# Mutations at the interface of an antibody Fv with pullulanase

The target was pullulanase from Bacillales, possibly a single domain of it.

Target sequence: MLAISSYTVEQIRDPFGIIAGNRYEFMINLEIPEEDELYSENGVSVRAVVKEADGEVSIVTYDVMETTTQRILEFDLEDDEEEELAAFCKEHLPEG

Starting Fv, numbered sequentially along each chain: VH: EVQLVQSGAEVKKPGESLKISCKGSGYTFTHYALGWVRQMPGKGLEWMGIILPLESGTRYSPSFQGQVTISADKSISTAYLQWSSLKASDTAMYYCARQRFGSTYAEFWGQGTLVTVSS VL: DIVMTQSPDSLAVSLGERATINCKSSQSLYDYAYGQDTLAWYQQKPGQPPKLLIYWSSIRASGVPDRFSGSGSGTDFTLTISSLQAEDVAVYYCQQGVGGIITFGQGTKVEIK

Here is the predicted structure of the unmutated complex.
């Protein structure tokens, strides 16, 4: 279960015209208990790039990182967490 | 820290093939477009084309379309620039450059690969 | 294709003085979707790769000193070095990327007078 505290989203253009569909970058801040292995004093965020095409949304890539330093953490989300991330991003796409 | 490390200098003869490389580290390789830029001796910068490694999408400058092949191997975070038959006029410095996300601005640059083509 | 023309081709400036480089495009570089001019400036010191200085015509890249500034709009753009330092000796290039095709200006060499 991802405990999301806040997020930002930006539509990313394909200025070279080589990729079909739309791209969005999410910066998603997580609430992590101090006792959790993932905990960091600098905060924990997920940067996710999603692709939207014909009403379908999928995760292109993501990074788990420290919020303040942006240092990439070597953690992989579990399959159910990735599904949750994708569902969150789909629900929160900009209207256009 | 973001780094782009290019393969070493090459000395070749006309008609030979060549593939030079650019290895990216410190970022998610598949996430960013990576371009190639030529600089002939004493001359300015010329954009050759780009690749977005995740889907292997490429776009070439009209001046370089059909002259070179841009490719990537995302399993080793490496992009390539390739000639099937070198010409003396291919003598130049070649840079790889990572674009700023979603833009055409080259934010990080490799150290360059000098290619010399002579008899 | 959009042609980028820089002036002058070379420039000699005394230490501490202002250096001004102009870049003119054959077409407007304004992108209505971004609300910004799609122009960048790069610095290339001898024997080094280029370094991004300015993007969106006027925004300094991270770590670029305040003495560098970009201005202009549409087809006419300027890079200004307000107080030239010895380490600023380089060739400077403007760049556009409208329509997904990148072109550079021919470059302007800046030297100490």
């Amino acid at each position: 279960m991802l405990a999301i505290s806040s997020y930002t989203v930006e539509q990313i253009r394909d200025p070279f015209g080589i990729i079909a569909g739309n791209r969005y970058e999410f910066m998603i801040n997580l609430e992590i208990p101090e006792e959790d292995e993932l905990y960091s004093e600098n905060g924990v965020s997920v940067r996710a790039v999603v692709k939207e095409a014909d009403g379908e949304v999928s995760i292109v890539t993501y990074d788990v990182m420290e919020t303040t330093t942006q240092r990439i953490l070597e953690f992989d989300l579990e399959d159910d967490e990735e599904e949750e991330l994708a569902a969150f991003c789909k629900e929160h796409l900009p209207e256009g | 820290e973001v780094q782009l490390v290019q393969s070493g200098a090459e000395v070749k003869k006309p008609g030979e093939s060549l593939k030079i490389s650019c290895k990216g580290s410190g970022y998610t390789f598949t996430h960013y477009a990576l371009g190639w830029v030529r600089q002939m001796p004493g001359k300015g910068l010329e954009w050759m084309g780009i690749i977005l490694p995740l889907e292997s999408g490429t776009r070439y400058s009209p001046s370089f379309q059909g002259q070179v092949t841009i490719s990537a191997d995302k399993s080793i975070s490496t992009a390539y620039l390739q000639w099937s038959s070198l010409k003396a006029s291919d003598t130049a410095m070649y840079y790889c450059a990572r674009q700023r996300f979603g833009s055409t601005y080259a934010e990080f640059w490799g150290q360059g690969t000098l290619v010399t083509v002579s008899s | 294709d959009i042609v980028m023309t820089q002036s002058p081709d070379s420039l000699a400036v005394s230490l501490g003085e202002r250096a001004t480089i102009n870049c003119k495009s054959s077409q407007s570089l304004y992108d209505y979707a971004y609300g910004q001019d799609t122009l960048a400036w790069y610095q290339q010191k001898p024997g080094q790769p280029p370094k991004l200085l300015i993007y969106w015509s006027s925004i300094r890249a991270s770590g670029v000193p305040d003495r560098f500034s970009g201005s202009g709009s549409g087809t006419d753009f300027t890079l200004t070095i307000s107080s030239l330092q010895a380490e600023d000796v380089a060739v400077y290039y403007c760049q556009q990327g409208v329509g997904g095709i990148i072109t550079f200006g021919q470059g302007t060499k800046v030297e100490i007078k």

All structures and effects on binding described here came from computational prediction rather than laboratory measurement.

## The target loop around Phe16

The first mutant, H:p.Ala33Tyr, was predicted to bind about as well as the starting design, which remained the incumbent. (H: and L: mark the heavy and light chains; unprefixed residues belong to the target.) In CDR-H1, the alanine had only grazed Phe16, whereas the tyrosine lay against Phe16 and Ile18 and hydrogen-bonded to Asp14. These added contacts did not explain the lack of benefit.

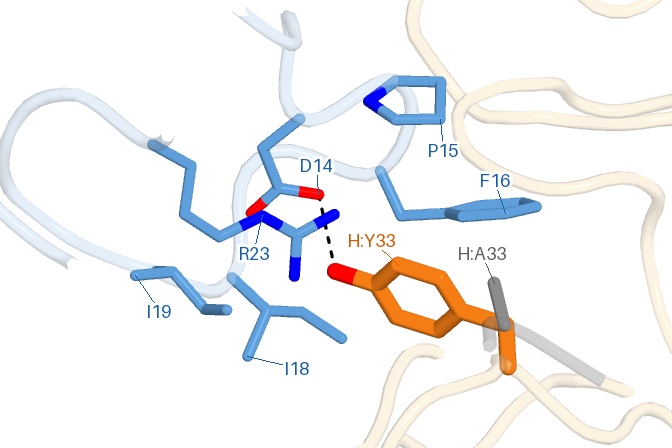
H:p.Ala33Tyr near Asp14, Phe16 and Ile18, with the old side chain in gray, the new one in orange and target residues in blue. The close-ups each come from a single predicted structure, whose polar contacts are dashed; the text follows the consensus of the predictions, so the two can differ.

H:p.Thr58Asp also left the modelled interface essentially unchanged and was not kept. Both residues at this CDR-H2 position merely brushed Ile18, so the new charge probably had little to act on.

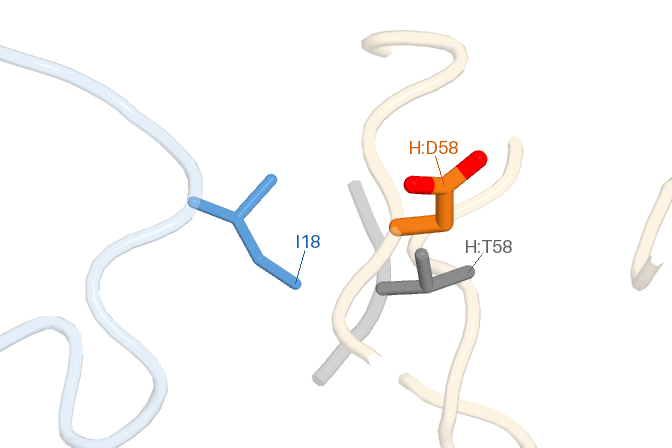
H:p.Thr58Asp beside Ile18.

## The target strands and the heavy-chain loops

The mutant combining H:p.His31Phe, H:p.Gly102Ser and L:p.Ser57Ala was predicted to bind better and became the incumbent. In CDR-H1, the histidine had rested on Val49 and Thr61; the phenylalanine also reached Arg47, Tyr62 and Asp63, plausibly because a broad nonpolar ring suits this face of the strands. In CDR-H3, H:Ser102 hydrogen-bonded to Arg13, which the glycine had scarcely approached. L:Ala57, like the serine before it, made no stable contact. Either heavy-chain mutation could have supplied the gain.

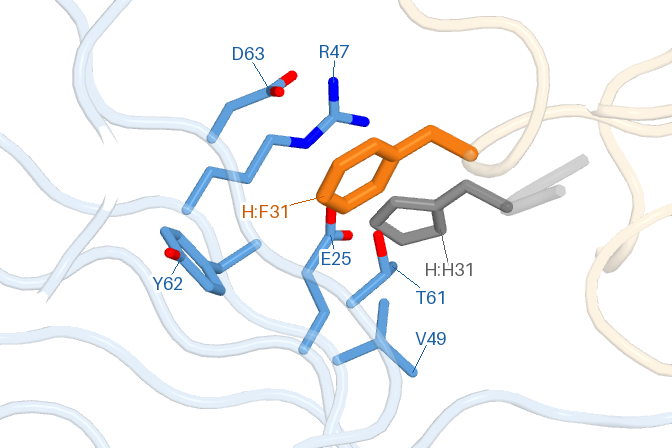
H:p.His31Phe with Arg47, Val49, Thr61, Tyr62 and Asp63.

With H:p.Phe31Ile, L:p.Gly99Ala and L:p.Ile102Glu, the modelled interface deteriorated sharply, and the incumbent stood. H:Ile31 retained only Val49 from the patch the ring had covered. In CDR-L3, L:Glu102 largely withdrew from Phe16, as did framework H:Trp47, while L:Ala99 stayed as marginal to Pro15 as the glycine. Reduced coverage of the strands and a charge beside an aromatic ring were both plausible causes.

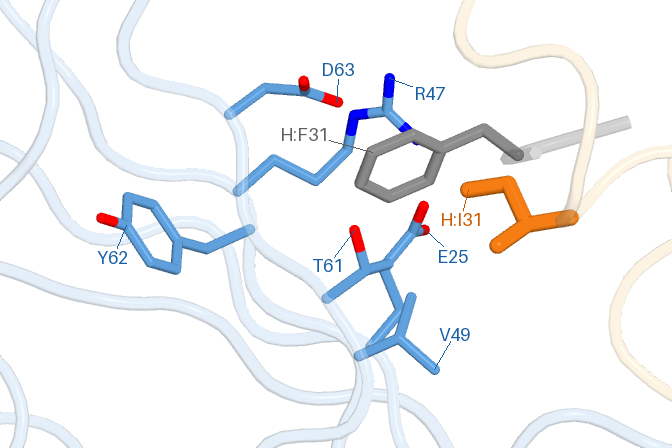
H:p.Phe31Ile with Arg47, Val49, Thr61 and Tyr62.

H:p.Phe31Trp, H:p.Ile50Val and L:p.Gly100Lys together underperformed the incumbent in silico and were discarded. Although larger, the tryptophan held Arg47, Val49 and Thr61 without Tyr62 or Asp63, and neighboring H:Tyr32 lost its hydrogen bond to Arg47. H:Val50 in CDR-H2 still met Phe16. In CDR-L3, the lysine exchanged the glycine's backbone hydrogen bond with Pro15 for contact with Phe16 and Gly17. The loss could not be assigned to any one mutation.

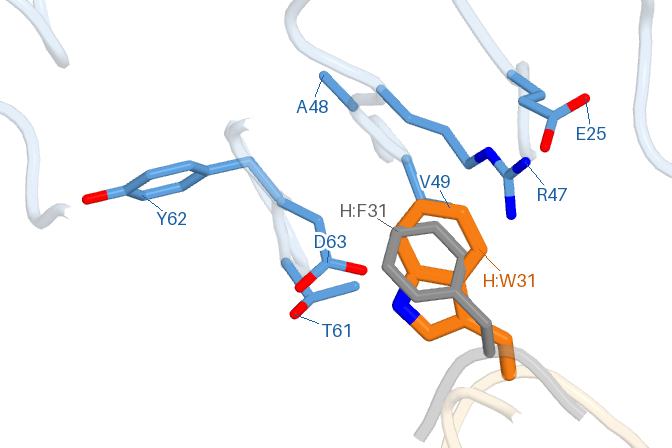
H:p.Phe31Trp with Arg47, Val49, Thr61 and Asp63.

H:p.Gly57Asp was predicted to impair binding severely and was rejected. The CDR-H2 glycine had sat just within reach of Ile18, but the mutant could not be placed reliably on the target. The carboxylate may have suited this hydrophobic neighborhood poorly, or the loop may have been sensitive to losing glycine's flexibility.

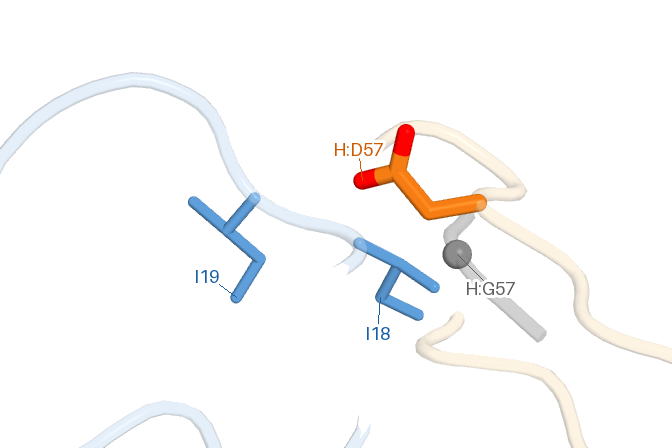
H:p.Gly57Asp near Ile18 and Ile19.

A mutant carrying H:p.Thr30Ile, H:p.Phe31Tyr and H:p.Thr104Ile was predicted to bind worse and was set aside. H:Ile30 made firmer contact with Thr61, and H:Ile104 in CDR-H3 added Pro15 to the threonine's contact with Phe16. H:Tyr31 hydrogen-bonded to Asp63 but no longer lay against Tyr62, and the bond between H:Tyr32 and Arg47 disappeared. That bond had also been lost with isoleucine and tryptophan at H:31, suggesting that phenylalanine fitted best, although every comparison involved other mutations.

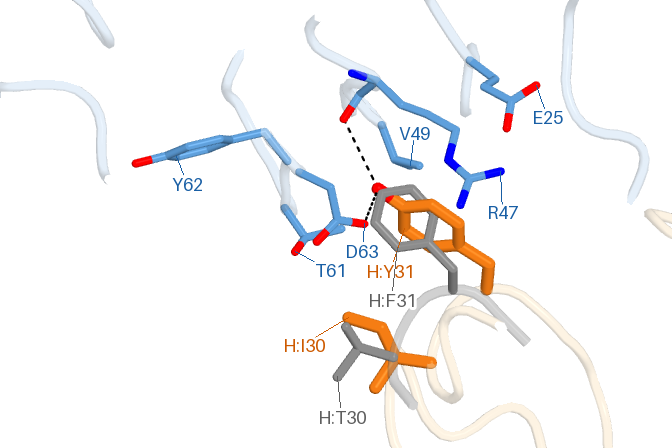
H:p.Phe31Tyr and H:p.Thr30Ile with Arg47, Val49, Thr61 and Asp63.

## The rims of the loop and strand patches

H:p.Arg59Val made no appreciable difference to predicted binding, so the arginine stayed. This CDR-H2 residue had touched Phe16 and hydrogen-bonded to its backbone; valine gave up the bond but leaned on both Phe16 and Ile18. Nonpolar contact apparently compensated for the polar one.

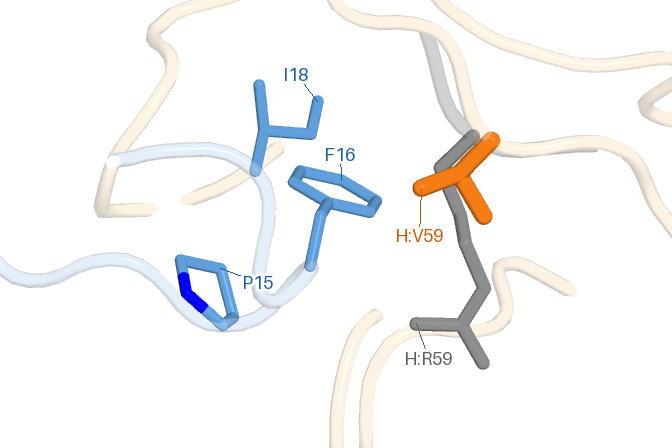
H:p.Arg59Val beside Phe16 and Ile18.

Introduced into the current incumbent, H:p.Ala33Tyr was predicted to improve binding and was carried forward. The alanine had no lasting contact, while the tyrosine again offered its hydroxyl to Asp14 and its ring to Phe16 and Ile18. Nearby, H:Phe101 shifted from those same residues toward Val49, and H:Ser102 gained a hydrogen bond between its backbone and that of Arg13. Since this mutation had been neutral in the starting design, its value evidently depended on the mutations accepted in between.

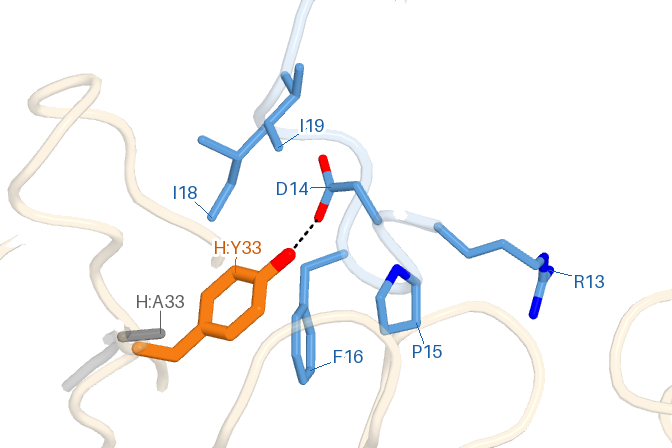
H:p.Ala33Tyr with Asp14, Pro15, Phe16 and Ile18.

H:p.Leu54Ser performed on a par with the incumbent in silico and was not adopted. The CDR-H2 leucine had covered Val60 and Thr61, whereas the serine only skimmed Val60. H:Thr30 came into contact with Thr61, perhaps offsetting the loss.

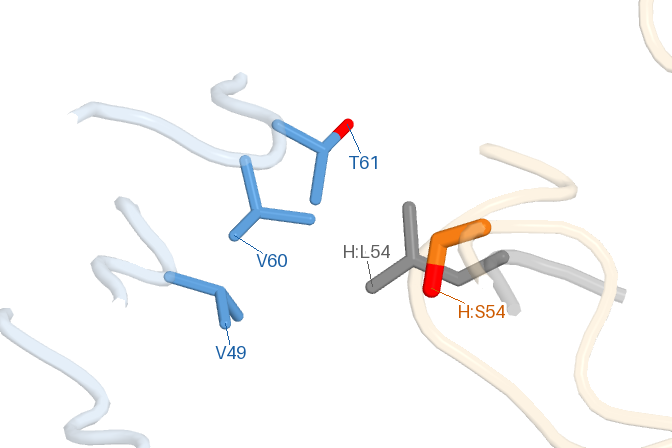
H:p.Leu54Ser near Val49, Val60 and Thr61.

The modelled interface deteriorated under H:p.Thr104Val with L:p.Ala33Glu, and neither was retained. The valine added Phe16 to the threonine's contact with Pro15, and the CDR-L1 glutamate formed a salt bridge with Arg13, which the alanine had simply touched. Those local gains did not explain the outcome. Losses elsewhere, including H:Phe31 from Tyr62 and H:Leu52 from Ile18, may have outweighed them.

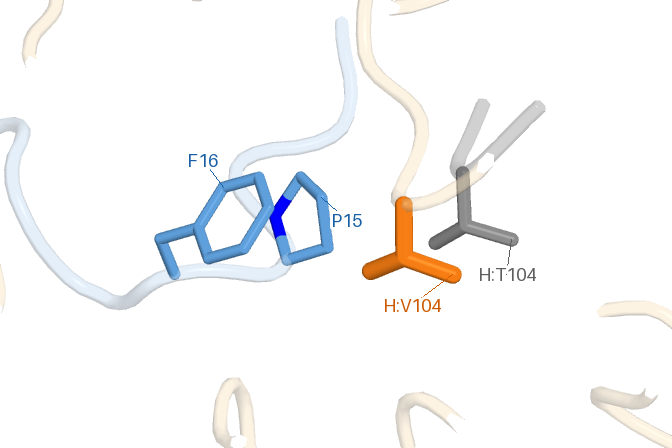
H:p.Thr104Val beside Pro15 and Phe16.

H:p.Thr28Gly outperformed the incumbent in silico and replaced it. The CDR-H1 threonine had lain against Asp63 and hydrogen-bonded to it, while the glycine made only glancing contact with Asp63 and Ile72. However, H:Tyr32 now rested on Arg47 and H:Leu54 reached Val49. Removing the side chain may have let the loops settle more closely onto the strands.

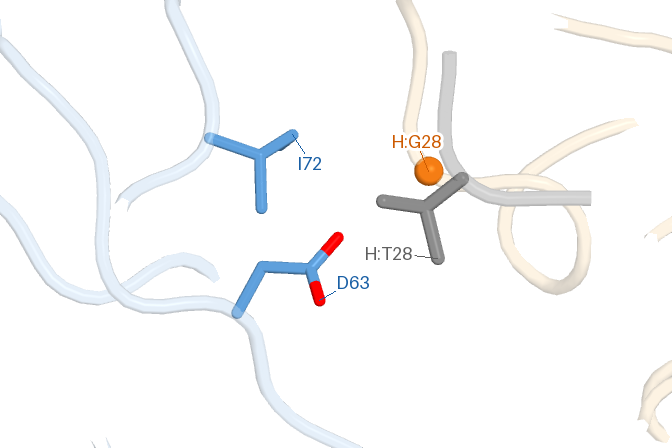
H:p.Thr28Gly near Asp63 and Ile72.

## CDR-H2, CDR-H3 and their neighbors

H:p.Pro53Thr, H:p.Gly57Leu and H:p.Tyr105Phe jointly left predicted binding about the same, and the incumbent was kept. Neither H:53 in CDR-H2 nor H:105 in CDR-H3 engaged the target before or after mutation. H:Leu57 pressed against Ile18 more than the glycine had, but H:Leu52 lost that residue and H:Leu54 lost Val49, so gains and losses may have cancelled.

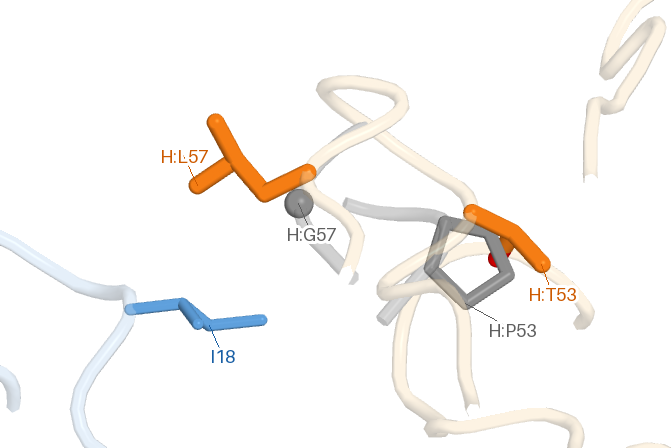
H:p.Gly57Leu and H:p.Pro53Thr, shown with Ile18.

The mutant with H:p.Phe101Leu, H:p.Ser103Asn and L:p.Gly100Leu was predicted to bind far worse and was dropped. In CDR-H3, the phenylalanine had spanned Ile12, Glu25 and Val49, but the leucine reached only Ile12. H:Asn103 remained as peripheral to Pro15 and Phe16 as the serine. L:Leu100 touched Phe16 in place of the glycine's backbone bond to Pro15. New polar contacts from L:Asp31 and L:Tyr34 to Arg13 did not make up the deficit.

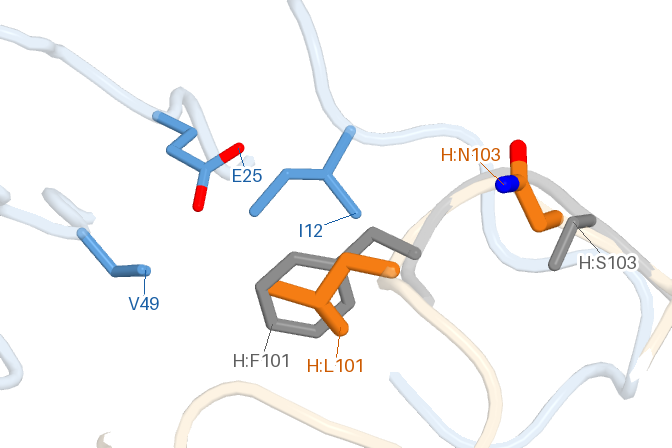
H:p.Phe101Leu and H:p.Ser103Asn, shown with Ile12, Glu25 and Val49.

On its own, H:p.Gly57Leu greatly underperformed in silico and was rejected. The leucine gained contact with Ile18 and Ile19, yet H:Phe31 lost Ala48 and Tyr62, and H:Tyr32 lost its bond to Arg47. A side chain here may have nudged the Fv away from the strands. Its earlier tolerance alongside H:p.Pro53Thr and H:p.Tyr105Phe suggested that the surrounding loops could compensate, though the contacts did not show how.

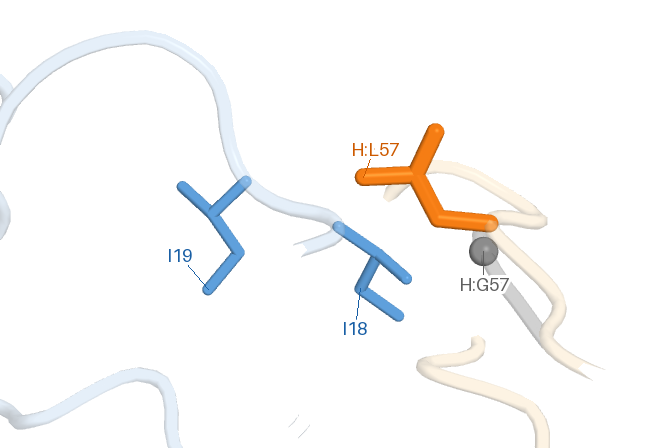
H:p.Gly57Leu with Ile18 and Ile19.

Combining H:p.Ile50Trp, H:p.Gly57Tyr and H:p.Gln99Phe was predicted to impair binding drastically, leaving the incumbent in place. H:Ile50 had supported Phe16, while H:Gln99 in CDR-H3 and H:Gly57 had lightly touched Phe16 and Ile18, respectively. No trustworthy arrangement of the mutant complex emerged. Crowding of the target loop by the new rings was a reasonable but unconfirmed explanation.

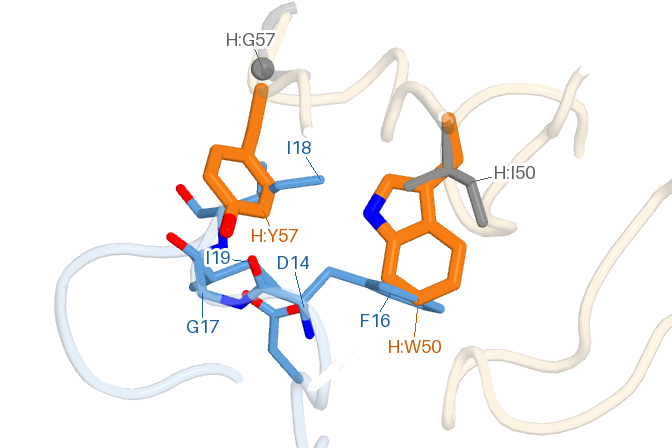
H:p.Gly57Tyr and H:p.Ile50Trp laid onto the incumbent's pose, near Phe16, Ile18 and Ile19.

H:p.Phe101Leu alone was predicted to bind worse and was not kept. The leucine again held Ile12 but lost Glu25 and Val49, implying that the ring's reach from loop to strands mattered. The decline was smaller than with H:p.Ser103Asn and L:p.Gly100Leu present, so one or both of those had probably added to the damage.

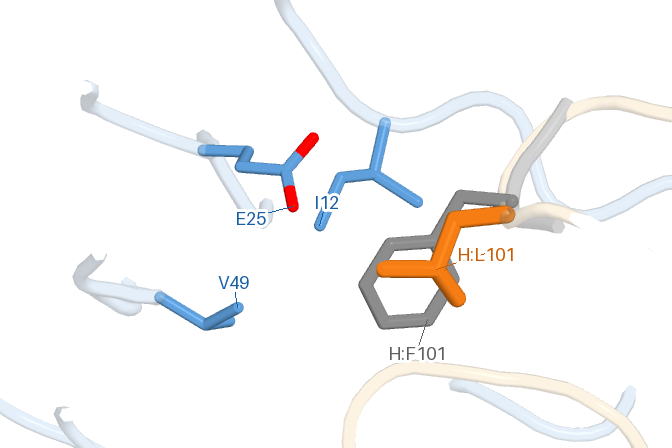
H:p.Phe101Leu with Ile12, Glu25 and Val49.

With H:p.Leu54Phe and L:p.Gly100Asn, the modelled interface improved, and this mutant became the incumbent. H:Phe54 kept the leucine's contacts with Val49, Val60 and Thr61 and extended to Ile19 and Arg23, although H:Phe101 left Val49. L:Asn100 traded the backbone bond with Pro15 for contact with Phe16, as lysine and leucine had in poorer mutants. The wider reach of H:Phe54 was therefore an attractive explanation, but neither mutation was tested alone.

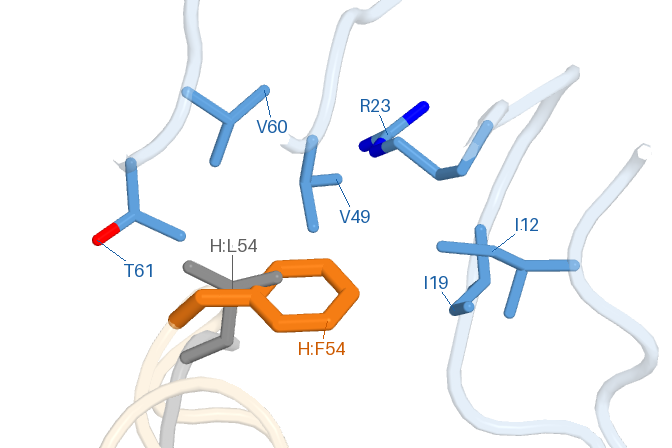
H:p.Leu54Phe with Ile19, Arg23, Val49, Val60 and Thr61.

## What the predictions favored

That mutant was the best overall, with a confidently modelled interface and far better predicted binding than the starting design. It carried H:p.Thr28Gly, H:p.His31Phe, H:p.Ala33Tyr, H:p.Leu54Phe, H:p.Gly102Ser, L:p.Ser57Ala and L:p.Gly100Asn.

Final Fv: VH: EVQLVQSGAEVKKPGESLKISCKGSGYGFTFYYLGWVRQMPGKGLEWMGIILPFESGTRYSPSFQGQVTISADKSISTAYLQWSSLKASDTAMYYCARQRFSSTYAEFWGQGTLVTVSS VL: DIVMTQSPDSLAVSLGERATINCKSSQSLYDYAYGQDTLAWYQQKPGQPPKLLIYWASIRASGVPDRFSGSGSGTDFTLTISSLQAEDVAVYYCQQGVGNIITFGQGTKVEIK

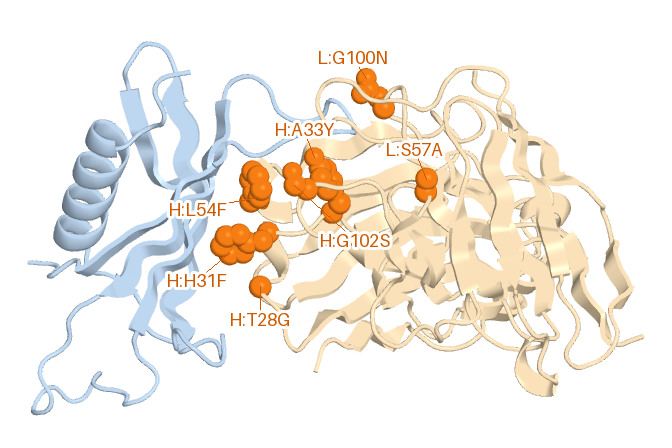
The final complex, with the target in pale blue, the binder in pale orange and side chains that differ from the start as orange spheres.

The predictions favored aromatic coverage of two adjoining surfaces. On the strands, H:Phe31 covered Arg47 to Val49 and Thr61 to Asp63, H:Tyr32 bonded to Arg47, and H:Phe54 spanned Val49, Val60, Thr61 and Ile19. On the loop, Phe16 was enclosed by H:Tyr33, H:Trp47, H:Ile50, H:Thr104, L:Asn100 and L:Ile102, while H:Phe101 linked Ile12 to Glu25. Polar partners completed the fit: H:Tyr33 for Asp14, H:Ser102 for the Arg13 backbone and H:Glu55 for Arg23. Single mutations supported glycine at H:28, phenylalanine at H:101 and, in the improved background, tyrosine at H:33; the phenylalanines at H:31 and H:54 were supported only in combination. The substitutions tried at H:58 and H:59 mattered little.

The predictions generally disfavored replacing H:Gly57 or shrinking H:Phe101. Less certainly, they argued against replacing H:Phe31, making H:104 more hydrophobic, or placing an acid or several bulky rings around Phe16. An added hydrogen bond or salt bridge was no assurance of better predicted binding, especially when contacts on the strands were lost with it.